User: The target is FMN-dependent NADH:quinone oxidoreductase: MNLFRLDASIRIDGSVSRGVADSVEAAWRGDQPHPAVLRRDLGAAPLPAGAWADAVTGGHLPAEQRTAPQTEALALAAELADEVLAADAYLLAVPLYNFGVPQHVKTWVDLLMTDPRLRPGSGQPLAGRPAALVVVRGGGYGPGTPREGWDHGTPWLRRIFGDVFGLDLHEVEAELTLAEVNPAMEALRGQAAQSLRDAHSTAQDHGRTLADRVRTPVG

The starting nanobody, numbered sequentially along its chain, is: QVQLVESGGGSVQAGGSLRLSCAASGRTDSIFAMAWFRQAPGKERENVAVILWSSSFTYYAESVKGRFTISRDNAKNTVYLQMNSLKPEDTAVYYCAATSVPRSGLYNPEKFDYWGQGTQVTVSS

Structure prediction before any mutation:
Amino acid sequence: MNLFRLDASIRIDGSVSRGVADSVEAAWRGDQPHPAVLRRDLGAAPLPAGAWADAVTGGHLPAEQRTAPQTEALALAAELADEVLAADAYLLAVPLYNFGVPQHVKTWVDLLMTDPRLRPGSGQPLAGRPAALVVVRGGGYGPGTPREGWDHGTPWLRRIFGDVFGLDLHEVEAELTLAEVNPAMEALRGQAAQSLRDAHSTAQDHGRTLADRVRTPVG
Amino acid sequence: QVQLVESGGGSVQAGGSLRLSCAASGRTDSIFAMAWFRQAPGKERENVAVILWSSSFTYYAESVKGRFTISRDNAKNTVYLQMNSLKPEDTAVYYCAATSVPRSGLYNPEKFDYWGQGTQVTVSS
């Protein structure tokens, strides 16, 4: 019944990734008697830039030898890990920035992996839990486009969340999200509108799937 | 290994407030999450609120959302439940619970390993 939601868009208003994520969450809530959402908004409240280095270096020290920043960074990593470990389902809304994952998503994953419970090789405590992965792209990256093969973000997200953490991923994509504001993309606005409609429809389906997966039959 | 003792129950008129406390002792350094549950006469035990020990995350049953606040003081190993705008339907025995195991499903009482004795809350019309 507890959904962990990650937002990574640097835009608060007008964000396509937030809007598609809202469609997932609304469908998940509508199929739940007692929904709860823990939200980590990395776009609005990014993690401290030095925290990963402090967590790594502090993690090699006995607790009494740590600096105050190292102690704080390890406490932050434990907090982030606890949020993820406690969730029944996941909603991960990640825009593509500069052909890759947003820097603050990378920071968040790196901090999670300093916690012993979520390091690679920890036995995948999240394995099999359902997740919706929402990826949005300003342009088109599919076959026949000028940027075919240039998406280095989506494969990384699948590697981390699907392979390393073992989540059961249900993907939603929206492309051409800049078509309404970029004059050079005016001819693509019909395709962009269709991509957005399909994304919201798939998001609603995935929200219901997450809700179905977290319900436990009474024994 | 963890022992929990509730306090702060009592009788109050509808619209009133109470604050429950749950003091933890023993192996408190291993706590992952704490929660409040309640059981009214003839009803099943139900989740009221959950708090993660290392996170600011809390959640509440829909019936108490906006009226109840769970909080913790890790230095005192104590969890609180501030109950405002109380209604007769809030009448129940309130239980504090804890788990040392990182796990999901924390609305389910079967996920909690340690329980207090319970404290009675009675809200009259």
């Amino acid at each position: 019944m507890n959904l962990f939601r990650l937002d990574a868009s640097i835009r608060i208003d007008g964000s396509v990734s937030r809007g598609v994520a809202d469609s997932v969450e609304a469908a998940w809530r509508g199929d739940q008697p007692h929904p709860a959402v823990l939200r980590r908004d990395l776009g609005a409240a990014p993690l401290p830039a030095g925290a990963w280095a402090d967590a790594v270096t502090g993690g090699h020290l006995p607790a009494e030898q740590r600096t105050a920043p190292q102690t704080e960074a390890l406490a932050l990593a434990a907090e982030l890990a606890d949020e993820v470990l406690a969730a029944d389902a996941y909603l991960l809304a990640v825009p593509l920035y500069n052909f890759g994952v947003p820097q603050h998503v990378k920071t968040w994953v790196d901090l999670l992996m300093t916690d012993p419970r979520l390091r690679p090789g920890s036995g995948q405590p999240l394995a099999g839990r359902p997740a919706a992965l929402v990826v949005v792209r300003g342009g088109g990256y599919g076959p026949g486009t000028p940027r075919e093969g240039w998406d280095h973000g989506t494969p990384w997200l699948r590697r981390i969340f699907g392979d390393v953490f073992g989540l059961d991923l249900h993907e939603v994509e929206a492309e051409l999200t800049l078509a309404e504001v970029n004059p050079a993309m005016e001819a693509l606005r019909g395709q962009a509108a269709q991509s957005l409609r399909d994304a919201h429809s798939t998001a609603q389906d995935h929200g219901r799937t997450l809700a179905d997966r977290v319900r436990t039959p009474v024994g | 290994q963890v022992q929990l003792v509730e306090s702060g129950g009592g009788s109050v008129q509808a619209g009133g407030s109470l604050r429950l406390s749950c003091a933890a002792s023993g192996r408190t350094d291993s706590i992952f999450a704490m929660a409040w549950f309640r059981q009214a006469p003839g009803k099943e035990r139900e989740n009221v609120a959950v708090i993660l020990w290392s996170s600011s995350f809390t959640y509440y049953a829909e019936s108490v959302k906006g009226r109840f606040t769970i909080s913790r003081d890790n230095a005192k190993n104590t969890v609180y439940l501030q109950m405002n705008s109380l209604k007769p339907e809030d009448t129940a025995v309130y239980y504090c619970a804890a788990t040392s195991v990182p796990r999901s499903g924390l609305y389910n009482p079967e996920k909690f390993d340690y329980w207090g004795q319970g404290t009675q809350v009675t809200v009259s019309s």

Expert: Every structure and effect described here comes from a computed prediction of the interface, not from measurement.

User: Should I expect S54→M and S104→D in the nanobody to leave binding intact, or alter it?

Expert: Alter it, much for the worse, by prediction. In the starting template, S54 in CDR2 hydrogen-bonds to the target's D82, and S104 in CDR3 to its D88. The variant has no reliable placement, but methionine cannot keep the first bond, and aspartate may repel D88.

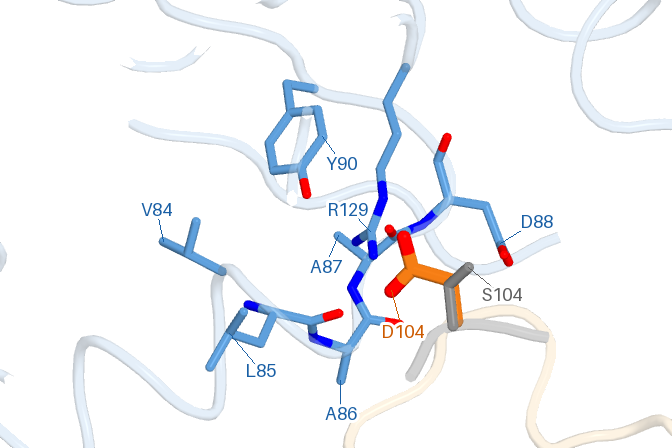
S104→D is overlaid on the earlier pose near target D88 and R129, with the old side chain gray, the new one orange and target residues blue. The close-ups each come from a single predicted structure, whose polar contacts are dashed; only those that persist from model to model count as bonds in the text.

User: Describe how the design with S54→R, S104→K and Y107→N binds compared with the template.

Expert: It is predicted to bind far more tightly, and becomes the template. R54 replaces the hydrogen bond with a salt bridge to D82 on a target helix, plausibly outweighing the target's nearby R117. K104 loses its predecessor's hydrogen bond but lies against target D88 and the like-charged R129. N107 only grazes target M1, where tyrosine rested. No single change can be credited.

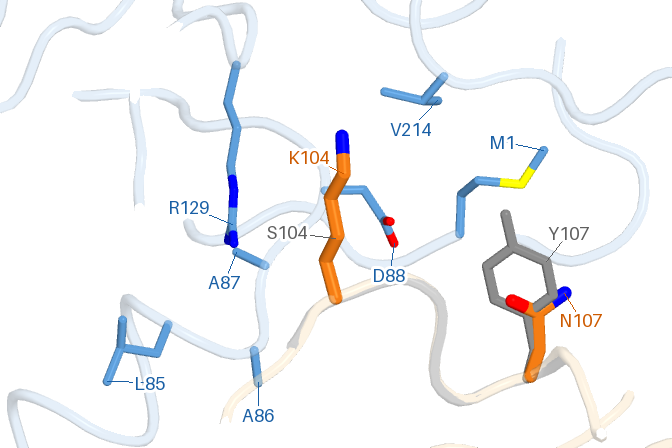
S104→K and Y107→N are shown with target M1, D88 and R129.

User: What do R54→S, K104→A and N108→E do to binding?

Expert: They greatly weaken predicted binding, and no dependable pose emerges. The side chains that reached target D82 and R129 are cut short, a likely cost. The binder's N108, in CDR3, had no lasting contact to lose.

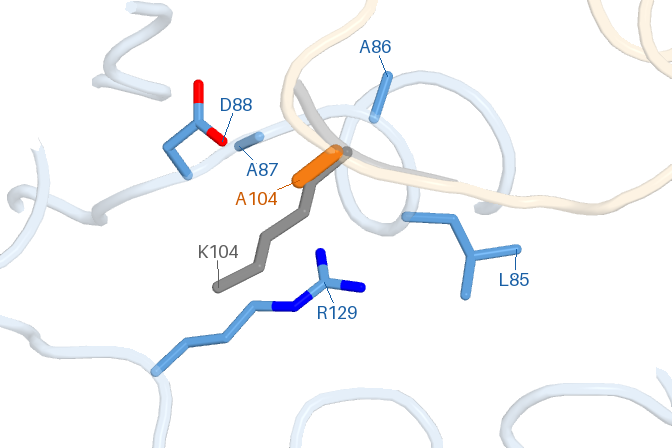
K104→A is shown with target D88 and R129.

User: True or false: W53→R with K104→A strengthens binding.

Expert: False; modelled binding gets much weaker. A104 still meets target D88 but no longer reaches R129. Neither residue at CDR2 position 53 steadily touches the target, so the cost could come from the shorter side chain at 104 or from an indirect effect on CDR2's shape.

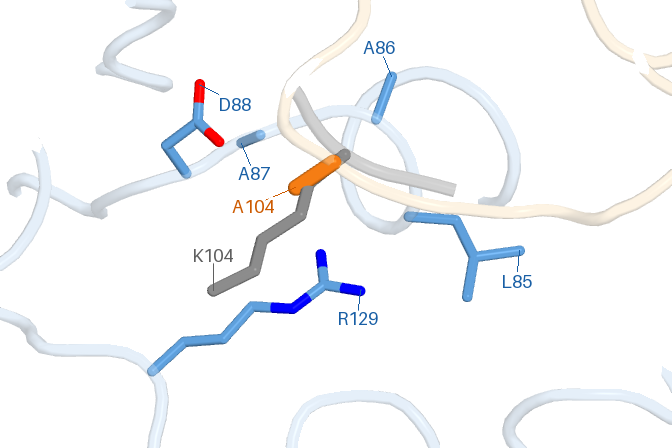
K104→A appears beside target A87, D88 and R129.

User: True or false: relative to the template, L52→V, S56→D and P102→S would favor binding.

Expert: False; they are expected to disfavor it strongly. In the template, L52 rests on target E83 and A86, P102 meets target L85, and S56 brushes target E79. The new pose is uncertain, but the design may lose nonpolar packing while bringing negative charge to an acidic helix.

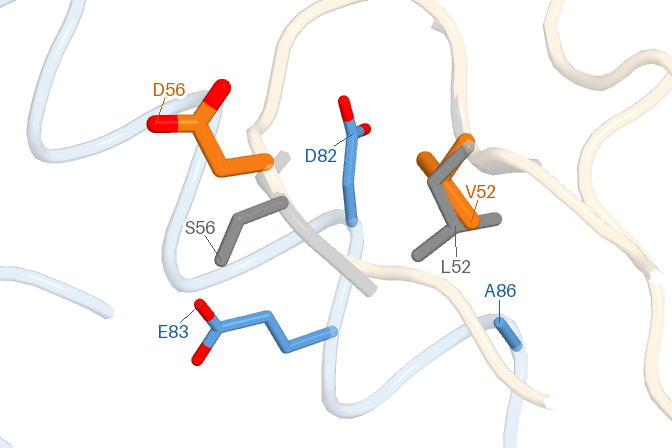
L52→V and S56→D are shown with target D82, E83 and A86.

User: Does the design with F57→Y and T58→F hold on to the target more tightly?

Expert: Seemingly not; its predicted grip loosens. In CDR2, Y57 sits against L38 on a target strand, as phenylalanine did, and position 58 makes no steady contact before or after. The contacts do not explain this loss.

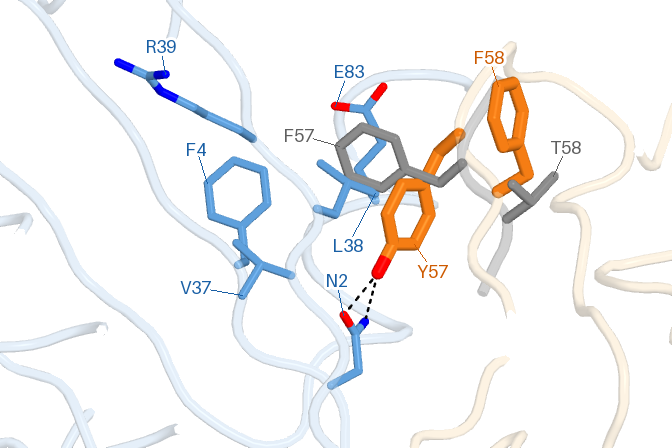
F57→Y and T58→F are shown with target L38, R39 and E83.

User: Should I expect F32→V and Y59→M to leave binding intact, or alter it?

Expert: Alter it, with a large predicted loss. F32 in CDR1 covers target D82, L85 and A86, whereas valine scarcely reaches D82. In CDR2, M59 keeps the contact with target A36 and adds N2, while S55 loses its hydrogen bond to target E83. Poorer coverage of the helix is one plausible cause.

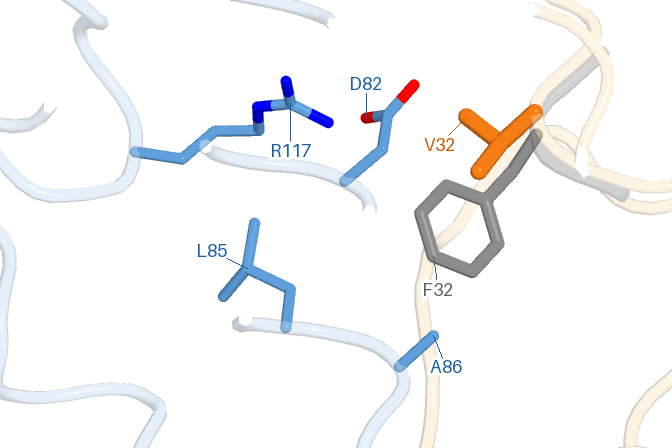
F32→V is shown with target D82, L85 and A86.

User: Describe how the design with just R54→S and K104→A compares with the template.

Expert: It is computed to bind far more weakly. The salt bridge to target D82 reverts to a hydrogen bond, and A104 touches target D88 but not R129. The earlier N108→E is therefore not needed for a large loss, which suggests that the binder's R54, K104 or both matter.

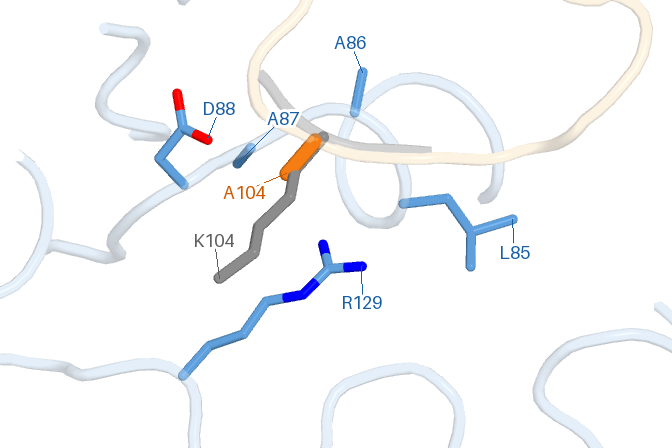
K104→A is drawn among target L85, D88 and R129.

User: What do S55→D, F57→L and R103→H do to binding?

Expert: They sharply weaken it in the prediction, leaving the pose unresolved. S55 hydrogen-bonded to target E83, which aspartate would probably repel. Leucine also removes the ring lying on target L38, while R103 in CDR3 only skimmed target L85 and A86.

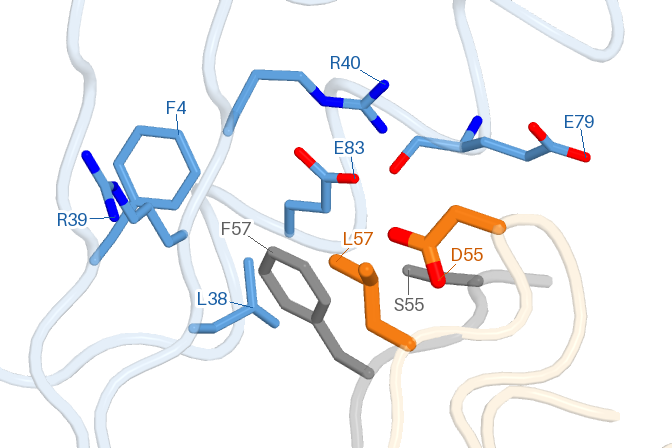
F57→L and S55→D are shown with target L38, E79 and E83.

User: True or false: R54→G with F57→I strengthens binding.

Expert: False; predicted binding falls steeply, with no trustworthy placement. Glycine cannot form the salt bridge to target D82 and may loosen CDR2, and branched isoleucine may fit target L38 less well than phenylalanine.

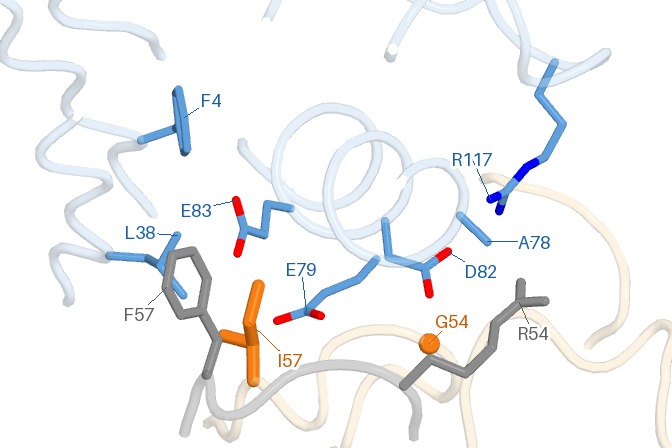
F57→I and R54→G are shown with target L38, D82 and E83.

User: True or false: relative to the template, F57→H, R103→W and K104→Y would favor binding.

Expert: False; they are predicted to disfavor it heavily. Histidine puts a more polar ring by target L38. Bulky aromatics replace flexible, positive side chains near target L85 and D88, and might crowd that surface, though the pose is too uncertain to tell.

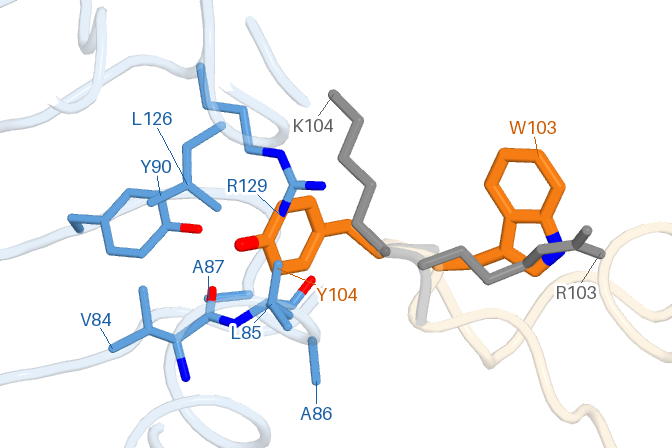
K104→Y and R103→W are overlaid on the earlier pose near target L85, A86 and R129.

User: Does the design with L52→K, R54→K and F57→N hold on more tightly?

Expert: Seemingly not; its modelled grip is far looser, and it finds no clear position. Polar side chains replace the nonpolar ones against target A86 and L38. K54 keeps the positive charge, but may not reproduce arginine's pairing with target D82.

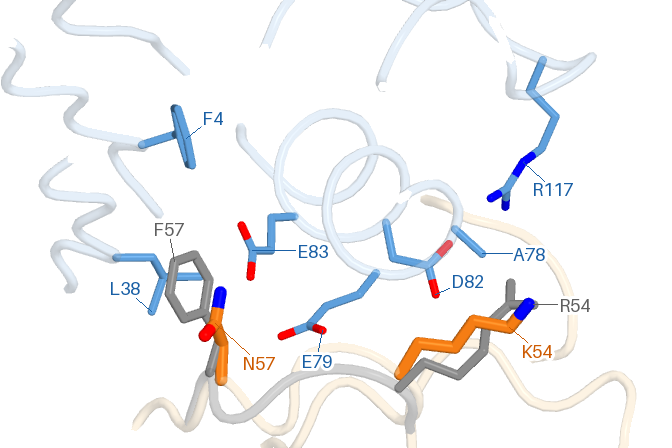
F57→N and R54→K are overlaid on the earlier pose near target L38, D82 and E83.

User: Should I expect F32→L and L106→N to leave binding intact, or alter it?

Expert: Alter it, and the prediction is much worse. L32 keeps phenylalanine's contacts with target D82, L85 and A86. In CDR3, position 106 goes from brushing target A86 to resting on target M1, and the binder shifts. That shift may reflect a poorer fit, but the contacts do not single out a cause.

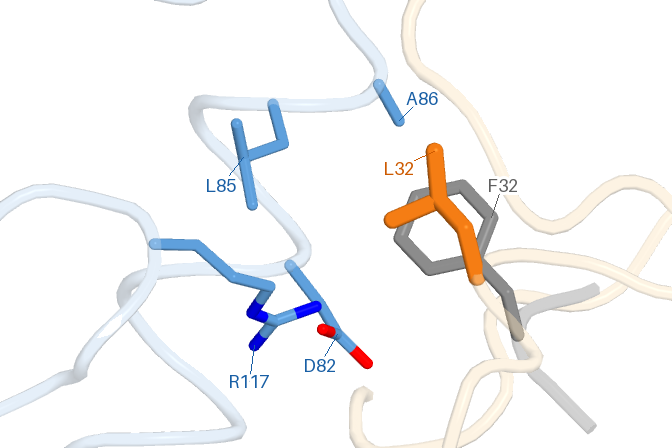
F32→L is shown with target D82, L85 and A86.

User: Describe how the design with F57→R and T58→A binds compared with the template.

Expert: It is predicted to bind far more tightly, and becomes the template. R57 keeps the contact with target L38, and adds a salt bridge to the target's E83 and a hydrogen bond to its R39 backbone. A58 just grazes target L38. The gain comes despite the target's like-charged R40 nearby, and despite S55 leaving target E83 and P102 leaving target L85. Arginine offers a long stem with a positive tip, unlike the other replacements at 57, which is a plausible explanation, although T58→A may contribute.

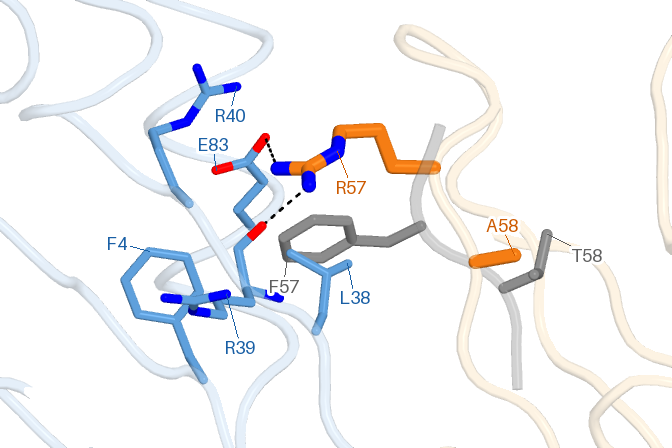
F57→R and T58→A are shown with target L38, R39, R40 and E83.

User: Which design is best overall?

Expert: That last one, predicted to bind far better than the start and with a confidently modelled interface. It carries S54→R, F57→R, T58→A, S104→K and Y107→N: QVQLVESGGGSVQAGGSLRLSCAASGRTDSIFAMAWFRQAPGKERENVAVILWRSSRAYYAESVKGRFTISRDNAKNTVYLQMNSLKPEDTAVYYCAATSVPRKGLNNPEKFDYWGQGTQVTVSS

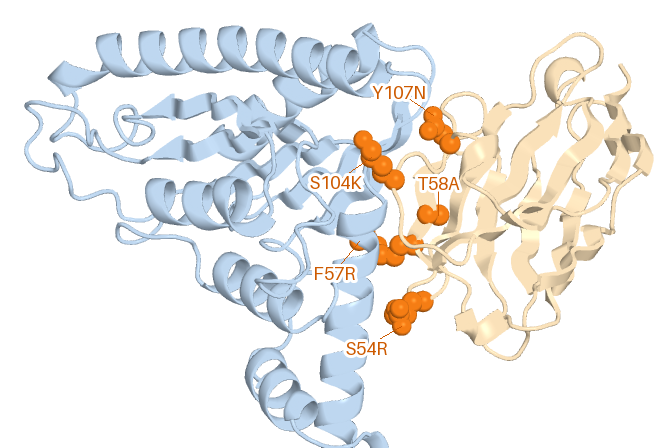
The whole final complex shows the target in pale blue, the binder in pale orange and the side chains that differ from the start as orange spheres.

User: What does this target want from a binder?

Expert: The predictions favor long, positive side chains facing its acidic helix, with binder R54 pairing with target D82, and binder R57 reaching target E83 while lying along L38. Beside them, they favor an aromatic F32 and a nonpolar L52 over target D82 and A86, with binder L106 also against A86.

At the edges, the binder's Y59 lies along the target strand from A36 to L38, and framework E62 forms a salt bridge with target R29. In CDR3, the long K104 spans target D88 and R129, while the G105 backbone hydrogen-bonds to that same aspartate.

The predictions disfavor designs that bring acidic residues near target E79, E83 or D88, shorten binder residues 54 and 104, or remove the ring at 32. Because the changes always come in groups, each preference at a single position remains an inference.